The target, a DUF4377 domain-containing protein from Winogradskyella, poses a mixed chemical problem. Its site sets exposed hydrophobic side chains among glutamates, lysines and asparagines, so an antibody Fv must cover greasy surface without leaving nearby polar groups short of partners. Every structure and every effect on binding described here comes from computation, with nothing measured.

Target sequence: MKALFIAIFVGFSLLQEPEVFTLEATFIEYEDETFYFEDKDEKQYAFSSQNEVSKNQFDLTKGDFANKKFKIKYVVETEMDDDDEEYEVFKIISLELLK

Starting Fv: VH: DVQLKQSGPGLVQPSQSLSITCTVSGFSLTKVDMHWVRQSPGKGLEWLGVIDHNGKTYYNAAFISRLTISKDNSKSQVFFKMNSLQANDTGIYYCGRSDSDRALYYWGQGTSVTVSS VL: DIQMTQTTSSLSASLGDRVTISCRASQDVRKFLNWYQQKPDGTVKLLIYYTDILNSGVPSRFSGSGSGTDYSLTISNLEQEDIATYFCQQSIKVPLTFGGGTKLEIK

In silico complex, binder last:
Amino acid sequence: MKALFIAIFVGFSLLQEPEVFTLEATFIEYEDETFYFEDKDEKQYAFSSQNEVSKNQFDLTKGDFANKKFKIKYVVETEMDDDDEEYEVFKIISLELLK
Amino acid sequence: DVQLKQSGPGLVQPSQSLSITCTVSGFSLTKVDMHWVRQSPGKGLEWLGVIDHNGKTYYNAAFISRLTISKDNSKSQVFFKMNSLQANDTGIYYCGRSDSDRALYYWGQGTSVTVSS
Amino acid sequence: DIQMTQTTSSLSASLGDRVTISCRASQDVRKFLNWYQQKPDGTVKLLIYYTDILNSGVPSRFSGSGSGTDYSLTISNLEQEDIATYFCQQSIKVPLTFGGGTKLEIK
Repeated sequence: MKALFIAIFVGFSLLQEPEVFTLEATFIEYEDETFYFEDKDEKQYAFSSQNEVSKNQFDLTKGDFANKKFKIKYVVETEMDDDDEEYEVFKIISLELLK
Repeated sequence: DVQLKQSGPGLVQPSQSLSITCTVSGFSLTKVDMHWVRQSPGKGLEWLGVIDHNGKTYYNAAFISRLTISKDNSKSQVFFKMNSLQANDTGIYYCGRSDSDRALYYWGQGTSVTVSS
Repeated sequence: DIQMTQTTSSLSASLGDRVTISCRASQDVRKFLNWYQQKPDGTVKLLIYYTDILNSGVPSRFSGSGSGTDYSLTISNLEQEDIATYFCQQSIKVPLTFGGGTKLEIK
């Protein structure tokens, strides 16, 4: 079994210069340890985690934020799967509730 | 509840080694990066190195020849060892936790180290 | 290595004042700039990360701004508990580096 994640994502390690991305999107659900959002063009984004600050303000695992719109700041990091293949994960570092 | 508790000595003789253990609770060491920073009267705050969530280490070049950082994920412990201490290594040594944003959200209480002959 | 400079090492102000502490990086740090508070007892706390995002539990009278090489921490309505030394830190490149600190005192 192999999972292939194409390097169209920008991944960061501690040696690489990081980058913060910004997105406005609606929270859909937390399922299978993944946070799903959808932007105004119905494009889906999947995030693997919230940092401590964003979780303290808006704990998306506890549900009550479905269909709420957020301004999201996130980073993209590289992880290893069970087959030692690299893949990128999206990690939330800031949430601002809109409307 | 997040805690970073540091062990270790106050007094070290010149040329000896310094060992500090940072014992953490409230989180998994596989999810965070653990840094070491010292504060000295002459040089202020200096970043010494980090062990990342995958167990890879990165060191400040000024210390790489005498510094080893390691961890035991199952014991929730991060280990700091620095060899060949001299008087200008006197200071307060901190462990610190960062997430994906490279900010140190939590700091240990500090270990005061005096190098005297 | 990126040098971080806080040209003001000590600052005196009155309670209720608006205080601004400056930090300059030797090269563009692309907003990867954090602020820490060290109380007189040695306790260190993160105030702000990524230029302007407040850490949990930090009073809203603290704010950050800047871009490129020039960054600032502002404390509005200064309170007694704000007596501390403030450090900036860049997080764009290893080794992570800190400014020399600005000690804030109440007149």

Numbering runs sequentially along each chain. Binder residues are labelled heavy or light, and all others belong to the target. Each mutant is made from the incumbent, the best design so far, and compared with it.

## Mutant 1: light 30 and 55

With tryptophan in place of light Arg30 and aspartate in place of light Asn55, predicted binding is much weaker. In CDR-L1, light Arg30 forms a salt bridge with Glu17 and a hydrogen bond to the Pro18 backbone, while light Asn55 only grazes Val53. Tryptophan cannot supply that salt bridge, and aspartate brings charge near a hydrophobic residue. Either could matter, but the mutant has no reliable docked structure to inspect.

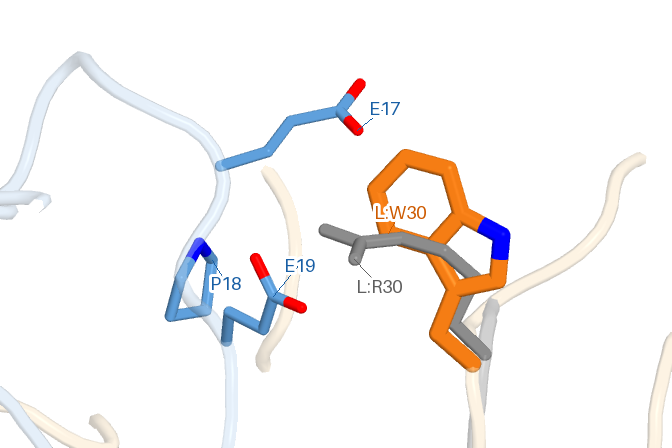
Tryptophan in place of light Arg30 near target Glu17, Pro18 and Glu19, with the old side chain gray, the new one orange and the target blue. Each close-up shows one of several predicted models, with close polar atoms joined by dashes; the text goes by what most predictions agree on, which may be fewer bonds.

## Mutant 2: heavy 100

Arginine in place of heavy Ser100, in CDR-H3, sends computed binding sharply down. Serine rests against Lys91. Arginine gains a salt bridge to Glu79 and a backbone hydrogen bond to Lys91, but also brings its positive charge close to that lysine. The binder shifts, picking up contacts elsewhere while heavy Val50 and heavy Arg102 lose their packing on Leu14. Repulsion and displacement plausibly outweigh the new salt bridge.

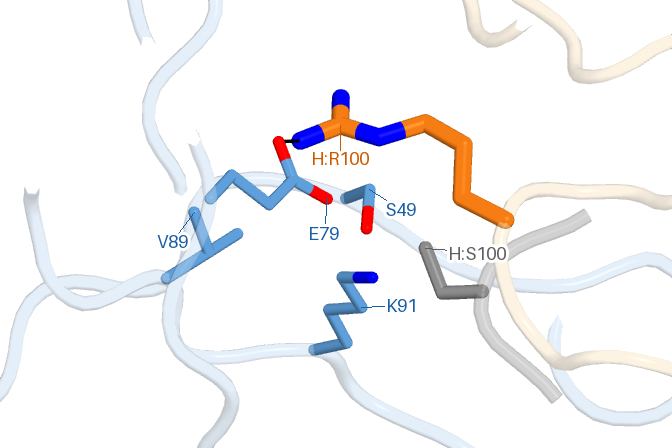
Arginine in place of heavy Ser100, with target Glu79, Val89 and Lys91.

## Mutant 3: light 50

Phenylalanine in place of light Tyr50 leaves predicted binding essentially unchanged. The CDR-L2 tyrosine lies against Val20 and Lys73, and phenylalanine keeps only Val20. Heavy Asp101 also loses its hydrogen bond to Asn51. The tyrosine hydroxyl seems dispensable, but with no gain the incumbent stays.

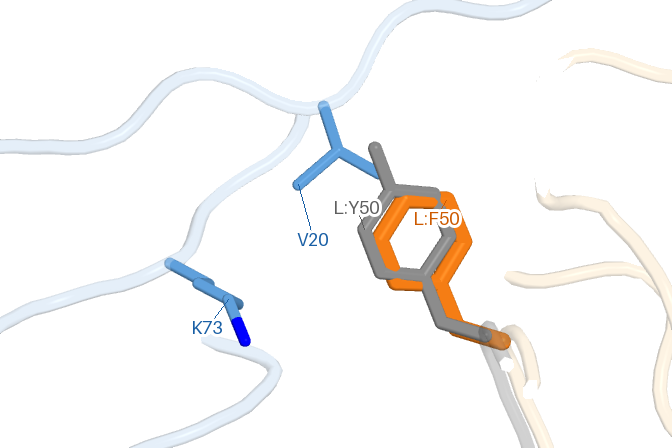
Phenylalanine in place of light Tyr50, with target Val20 and Lys73.

## Mutant 4: heavy 50 and light 94

Given tyrosine in place of heavy Val50 and aspartate in place of light Val94, the Fv is predicted to bind far worse. Both valines touch Leu14 in the incumbent, and the mutant settles into no dependable position. Tyrosine may crowd the leucine, or aspartate may pay to shed water beside it; the pair does not separate these explanations.

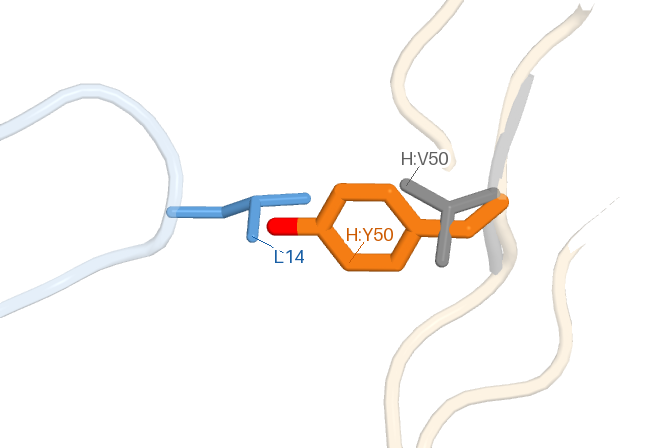
Tyrosine in place of heavy Val50, beside target Leu14.

## Mutant 5: heavy 106 and light 30

The modelled interaction gets weaker with lysine in place of heavy Tyr106 and serine in place of light Arg30. Tyrosine both hydrogen-bonds to Glu52 and packs against it, whereas lysine offers a salt bridge alone. Serine loses the arginine's links to Glu17 and Pro18, and heavy Tyr58 slips off Leu14. The new charge pair apparently cannot cover the combined losses.

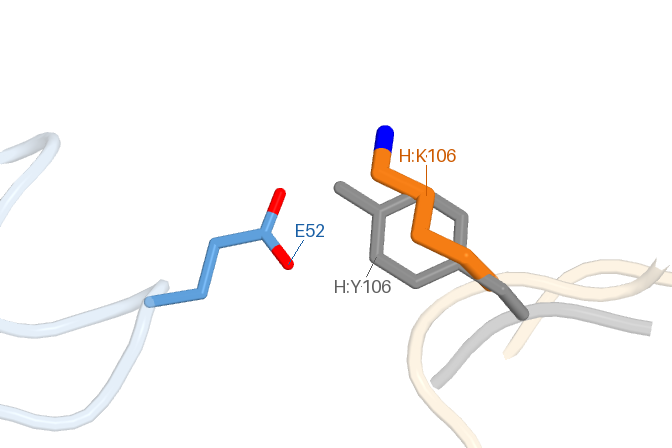
Lysine in place of heavy Tyr106, beside target Glu52.

## Mutant 6: light 32 and 91

For glycine in place of light Phe32 together with phenylalanine in place of light Ser91, the predicted effect is strongly negative. The original ring spans Pro18, Glu19 and Val20, while the serine just brushes Pro18. No trustworthy complex emerges. Glycine removes a broad packing surface, and a ring introduced from CDR-L3 may fail to replace it or may itself obstruct docking.

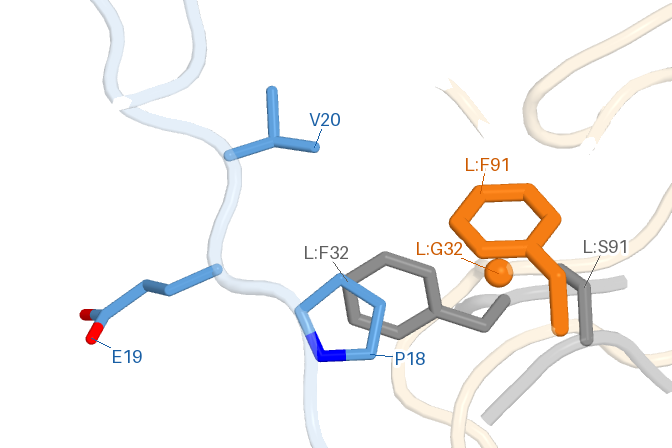
Glycine in place of light Phe32 and phenylalanine in place of light Ser91, with target Pro18, Glu19 and Val20.

## Mutant 7: heavy 101 and light 32

Tyrosine in place of both heavy Asp101 and light Phe32 makes predicted binding far weaker. The aspartate hydrogen-bonds to Asn51, and a bulky ring may not fit there. The light substitution adds only a hydroxyl, though even that could disturb the fit over Pro18 to Val20. With the mutant's placement uncertain, neither can be singled out.

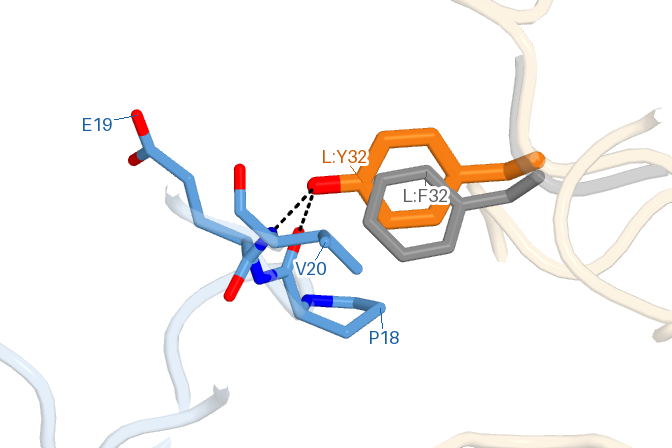
Tyrosine in place of light Phe32, with target Pro18, Glu19 and Val20.

## Mutant 8: light 50 and 55

Computed binding goes down steeply with glutamate in place of light Tyr50 and proline in place of light Asn55. Glutamate trades packing on Val20 and Lys73 for a salt bridge to the lysine, and proline loses the faint touch on Val53. The binder moves, separating light Phe32 from Glu19 and breaking light Ser56's hydrogen bond to target Asn56. Since phenylalanine is tolerated at light 50, the ring may be what counts, although proline could also distort CDR-L2.

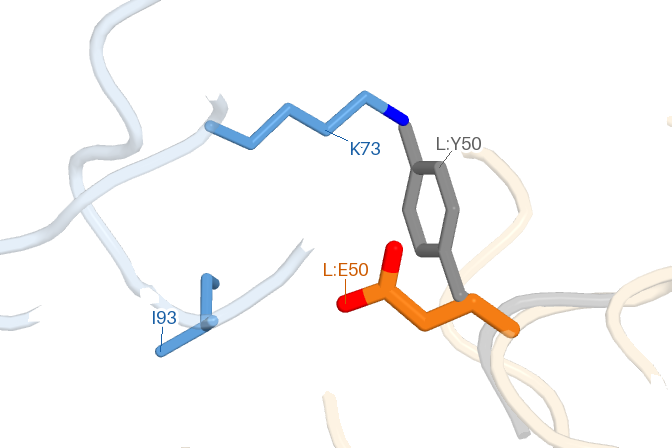
Glutamate in place of light Tyr50, with target Lys73 and Ile93.

## Mutant 9: heavy 102 and light 32

A mutant carrying tyrosine in place of heavy Arg102 and glycine in place of light Phe32 is predicted to bind much worse. The arginine hydrogen-bonds to the backbone of Ser13, Leu14 and Gln16 and lies against Leu14 and Pro18. Tyrosine is unlikely to reproduce that network, and glycine again strips the ring from Pro18 to Val20. No convincing binding mode remains, so the individual costs are unknown.

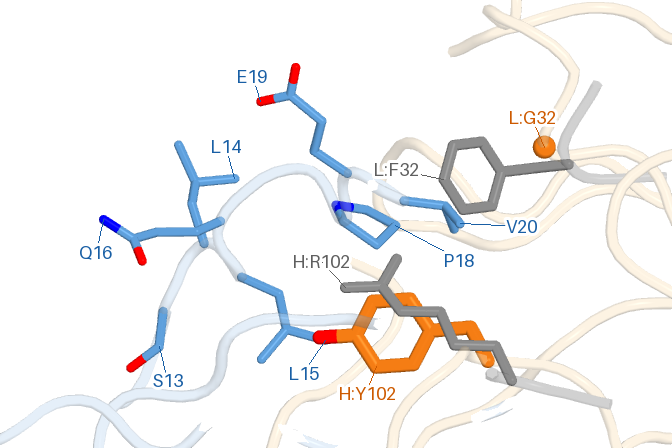
Tyrosine in place of heavy Arg102 and glycine in place of light Phe32, along target Ser13 to Gln16 and Pro18 to Val20.

## Mutant 10: heavy 100 and light 56

With alanine in place of heavy Ser100 and valine in place of light Ser56, predicted binding is stronger. Alanine keeps the contact with Lys91. Valine gives up a hydrogen bond to target Asn56 but packs against both it and Val53. Nearby, heavy Tyr105 gains packing on Glu52, and heavy Asp99 no longer sits close to that like charge. Better nonpolar contact and less repulsion may both help, and the two substitutions pass into the new incumbent.

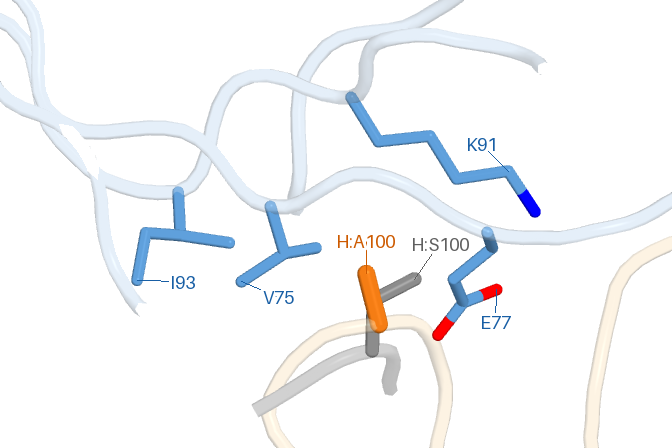
Alanine in place of heavy Ser100, with target Val75, Glu77, Lys91 and Ile93.

## Mutant 11: heavy 100 and 105

The predicted effect of glutamate in place of heavy Ala100 and histidine in place of heavy Tyr105 is about neutral. Glutamate leaves Lys91 for Val75, while histidine loses the tyrosine's contacts with Asn51 and Glu52 and scarcely reaches Val53. Heavy Arg97's salt bridge to Glu52 and heavy Asp101's hydrogen bond to Asn51 also go. In possible compensation, light Asp52 pairs with Lys73 and light Ile53 meets Ser94. Neither substitution is kept.

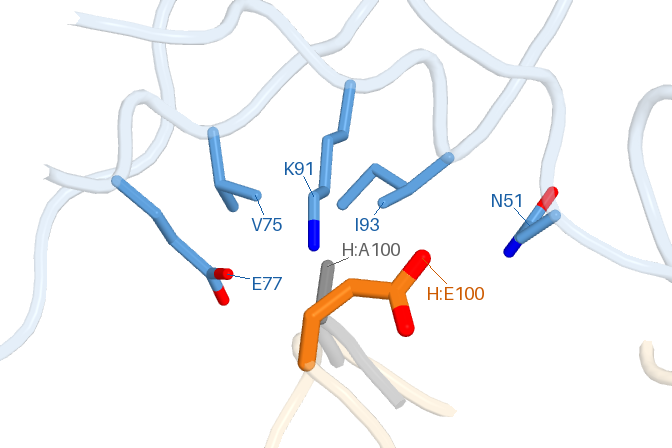
Glutamate in place of heavy Ala100, with target Asn51, Val75, Lys91 and Ile93.

## Mutant 12: heavy 56 and 58

Computed binding goes up with arginine in place of heavy Lys56 and glutamate in place of heavy Tyr58, both in CDR-H2. The lysine has no lasting contact, whereas arginine lies against Phe12. Glutamate keeps the tyrosine's contact with Leu15 and exchanges Leu14 for Phe12. Heavy Asp52 also reaches Phe12, and heavy Asn54 hydrogen-bonds to Glu79. Charged side chains have nonpolar stretches too, and covering Phe12 probably helps. This mutant becomes the incumbent.

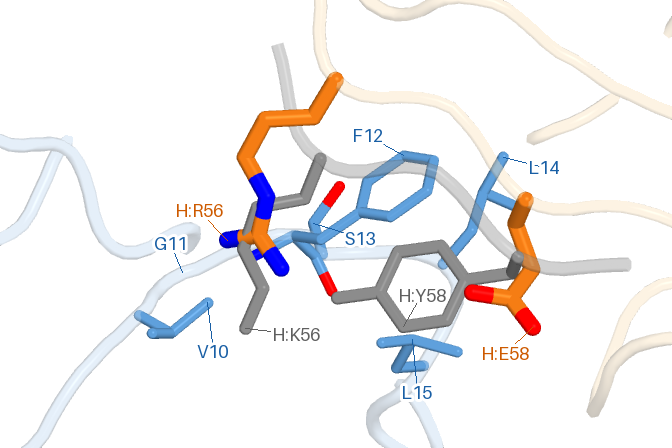
Arginine in place of heavy Lys56 and glutamate in place of heavy Tyr58, along target Val10 to Leu15.

## Mutant 13: heavy 56 and 100

Putting lysine in place of heavy Arg56 and serine in place of heavy Ala100 makes the modelled interaction much weaker. Lysine abandons Phe12 and only skims Glu86, while serine contacts Glu77 instead of Lys91. Heavy Glu58 picks up Leu14, but heavy Asp52 leaves Phe12, heavy Asn54 leaves Glu79 and heavy Asp101 leaves Ile93. At least one of the incumbent's two residues appears important, and both stay.

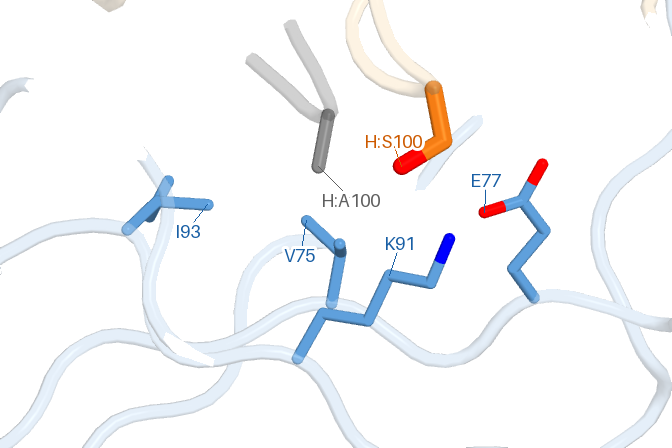
Serine in place of heavy Ala100, with target Val75, Glu77, Lys91 and Ile93.

## Mutant 14: light 49 and 54

Predicted binding is far weaker with arginine in place of light Tyr49 and phenylalanine in place of light Leu54. Although a framework residue, the tyrosine hydrogen-bonds to Asn51 and the Ile93 backbone and rests on Val53, which the leucine hardly meets. The mutant cannot be docked with confidence. Losing the tyrosine is a plausible cause, though the added ring could also disturb CDR-L2.

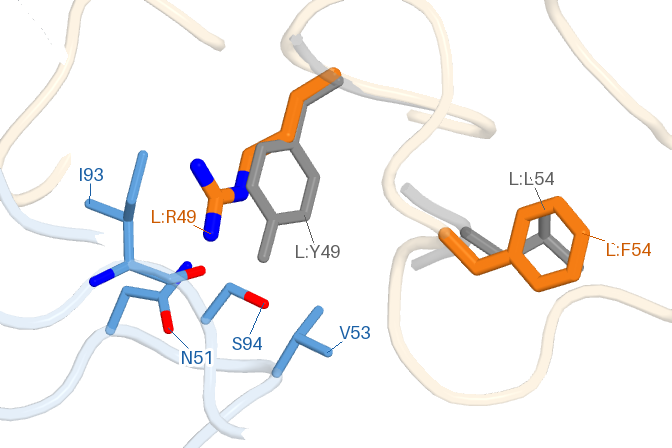
Arginine in place of light Tyr49 and phenylalanine in place of light Leu54, with target Asn51, Val53, Ile93 and Ser94.

## Mutant 15: light 96

With phenylalanine in place of light Leu96, the Fv is predicted to bind better. The CDR-L3 leucine makes no consistent target contact, but the larger ring reaches Leu14, probably filling space beside it. This substitution is made alone, so the gain belongs to it, and it is kept.

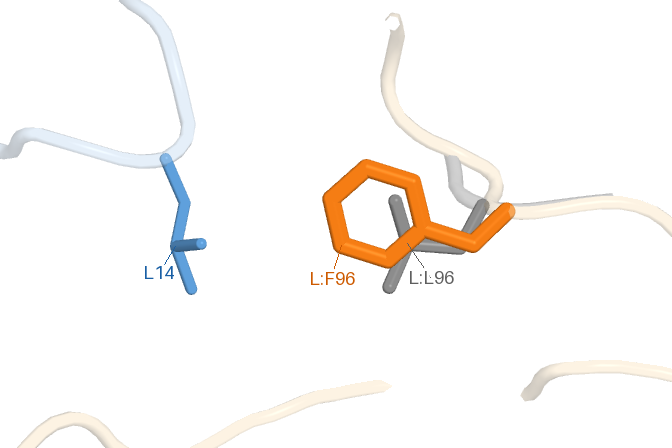
Phenylalanine in place of light Leu96, beside target Leu14.

## What the target wants

Mutant 15 is the best design overall, with a confidently modelled interface and far stronger predicted binding than the start. It carries heavy Arg56, Glu58 and Ala100, and light Val56 and Phe96.

Final Fv: VH: DVQLKQSGPGLVQPSQSLSITCTVSGFSLTKVDMHWVRQSPGKGLEWLGVIDHNGRTEYNAAFISRLTISKDNSKSQVFFKMNSLQANDTGIYYCGRSDADRALYYWGQGTSVTVSS VL: DIQMTQTTSSLSASLGDRVTISCRASQDVRKFLNWYQQKPDGTVKLLIYYTDILNVGVPSRFSGSGSGTDYSLTISNLEQEDIATYFCQQSIKVPFTFGGGTKLEIK

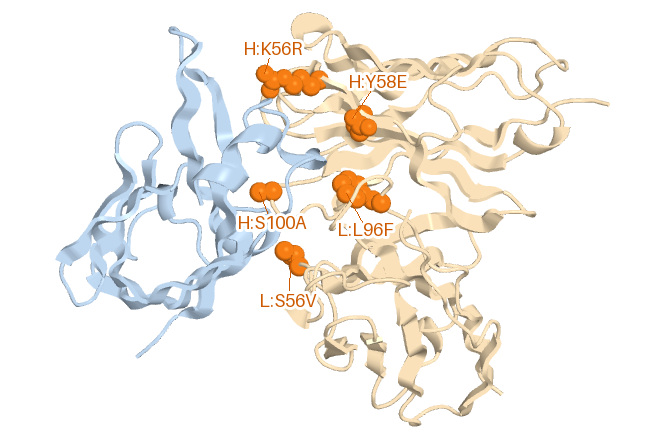
The final complex, with the target pale blue, the binder pale orange and side chains that differ from the start as orange spheres.

The predictions favor covering the target's hydrophobic residues. Leu14 takes nonpolar packing from heavy Val50 and light Phe96, while Phe12 takes the long side chains of heavy Arg56 and Glu58. Pro18 to Val20 suit aromatic rings at light 32 and 50, the latter either tyrosine or phenylalanine. Small nonpolar residues suit heavy 100, beside Lys91, and light 56, beside Val53.

The favored design also retains its polar anchors: heavy Arg102 on the backbone around Leu14, light Arg30 on the Pro18 backbone, light Tyr49 at Asn51 and Ile93, and heavy Arg97 and Tyr106 at Glu52. Most of these preferences rest on contacts and paired substitutions, so their separate contributions remain uncertain.

The predictions argue against arginine at heavy 100 and, more tentatively, against stripping the ring from light 32 or trading aromatic packing for a salt bridge. At this site, a new charge pair is a poor bargain when existing packing is lost to make it.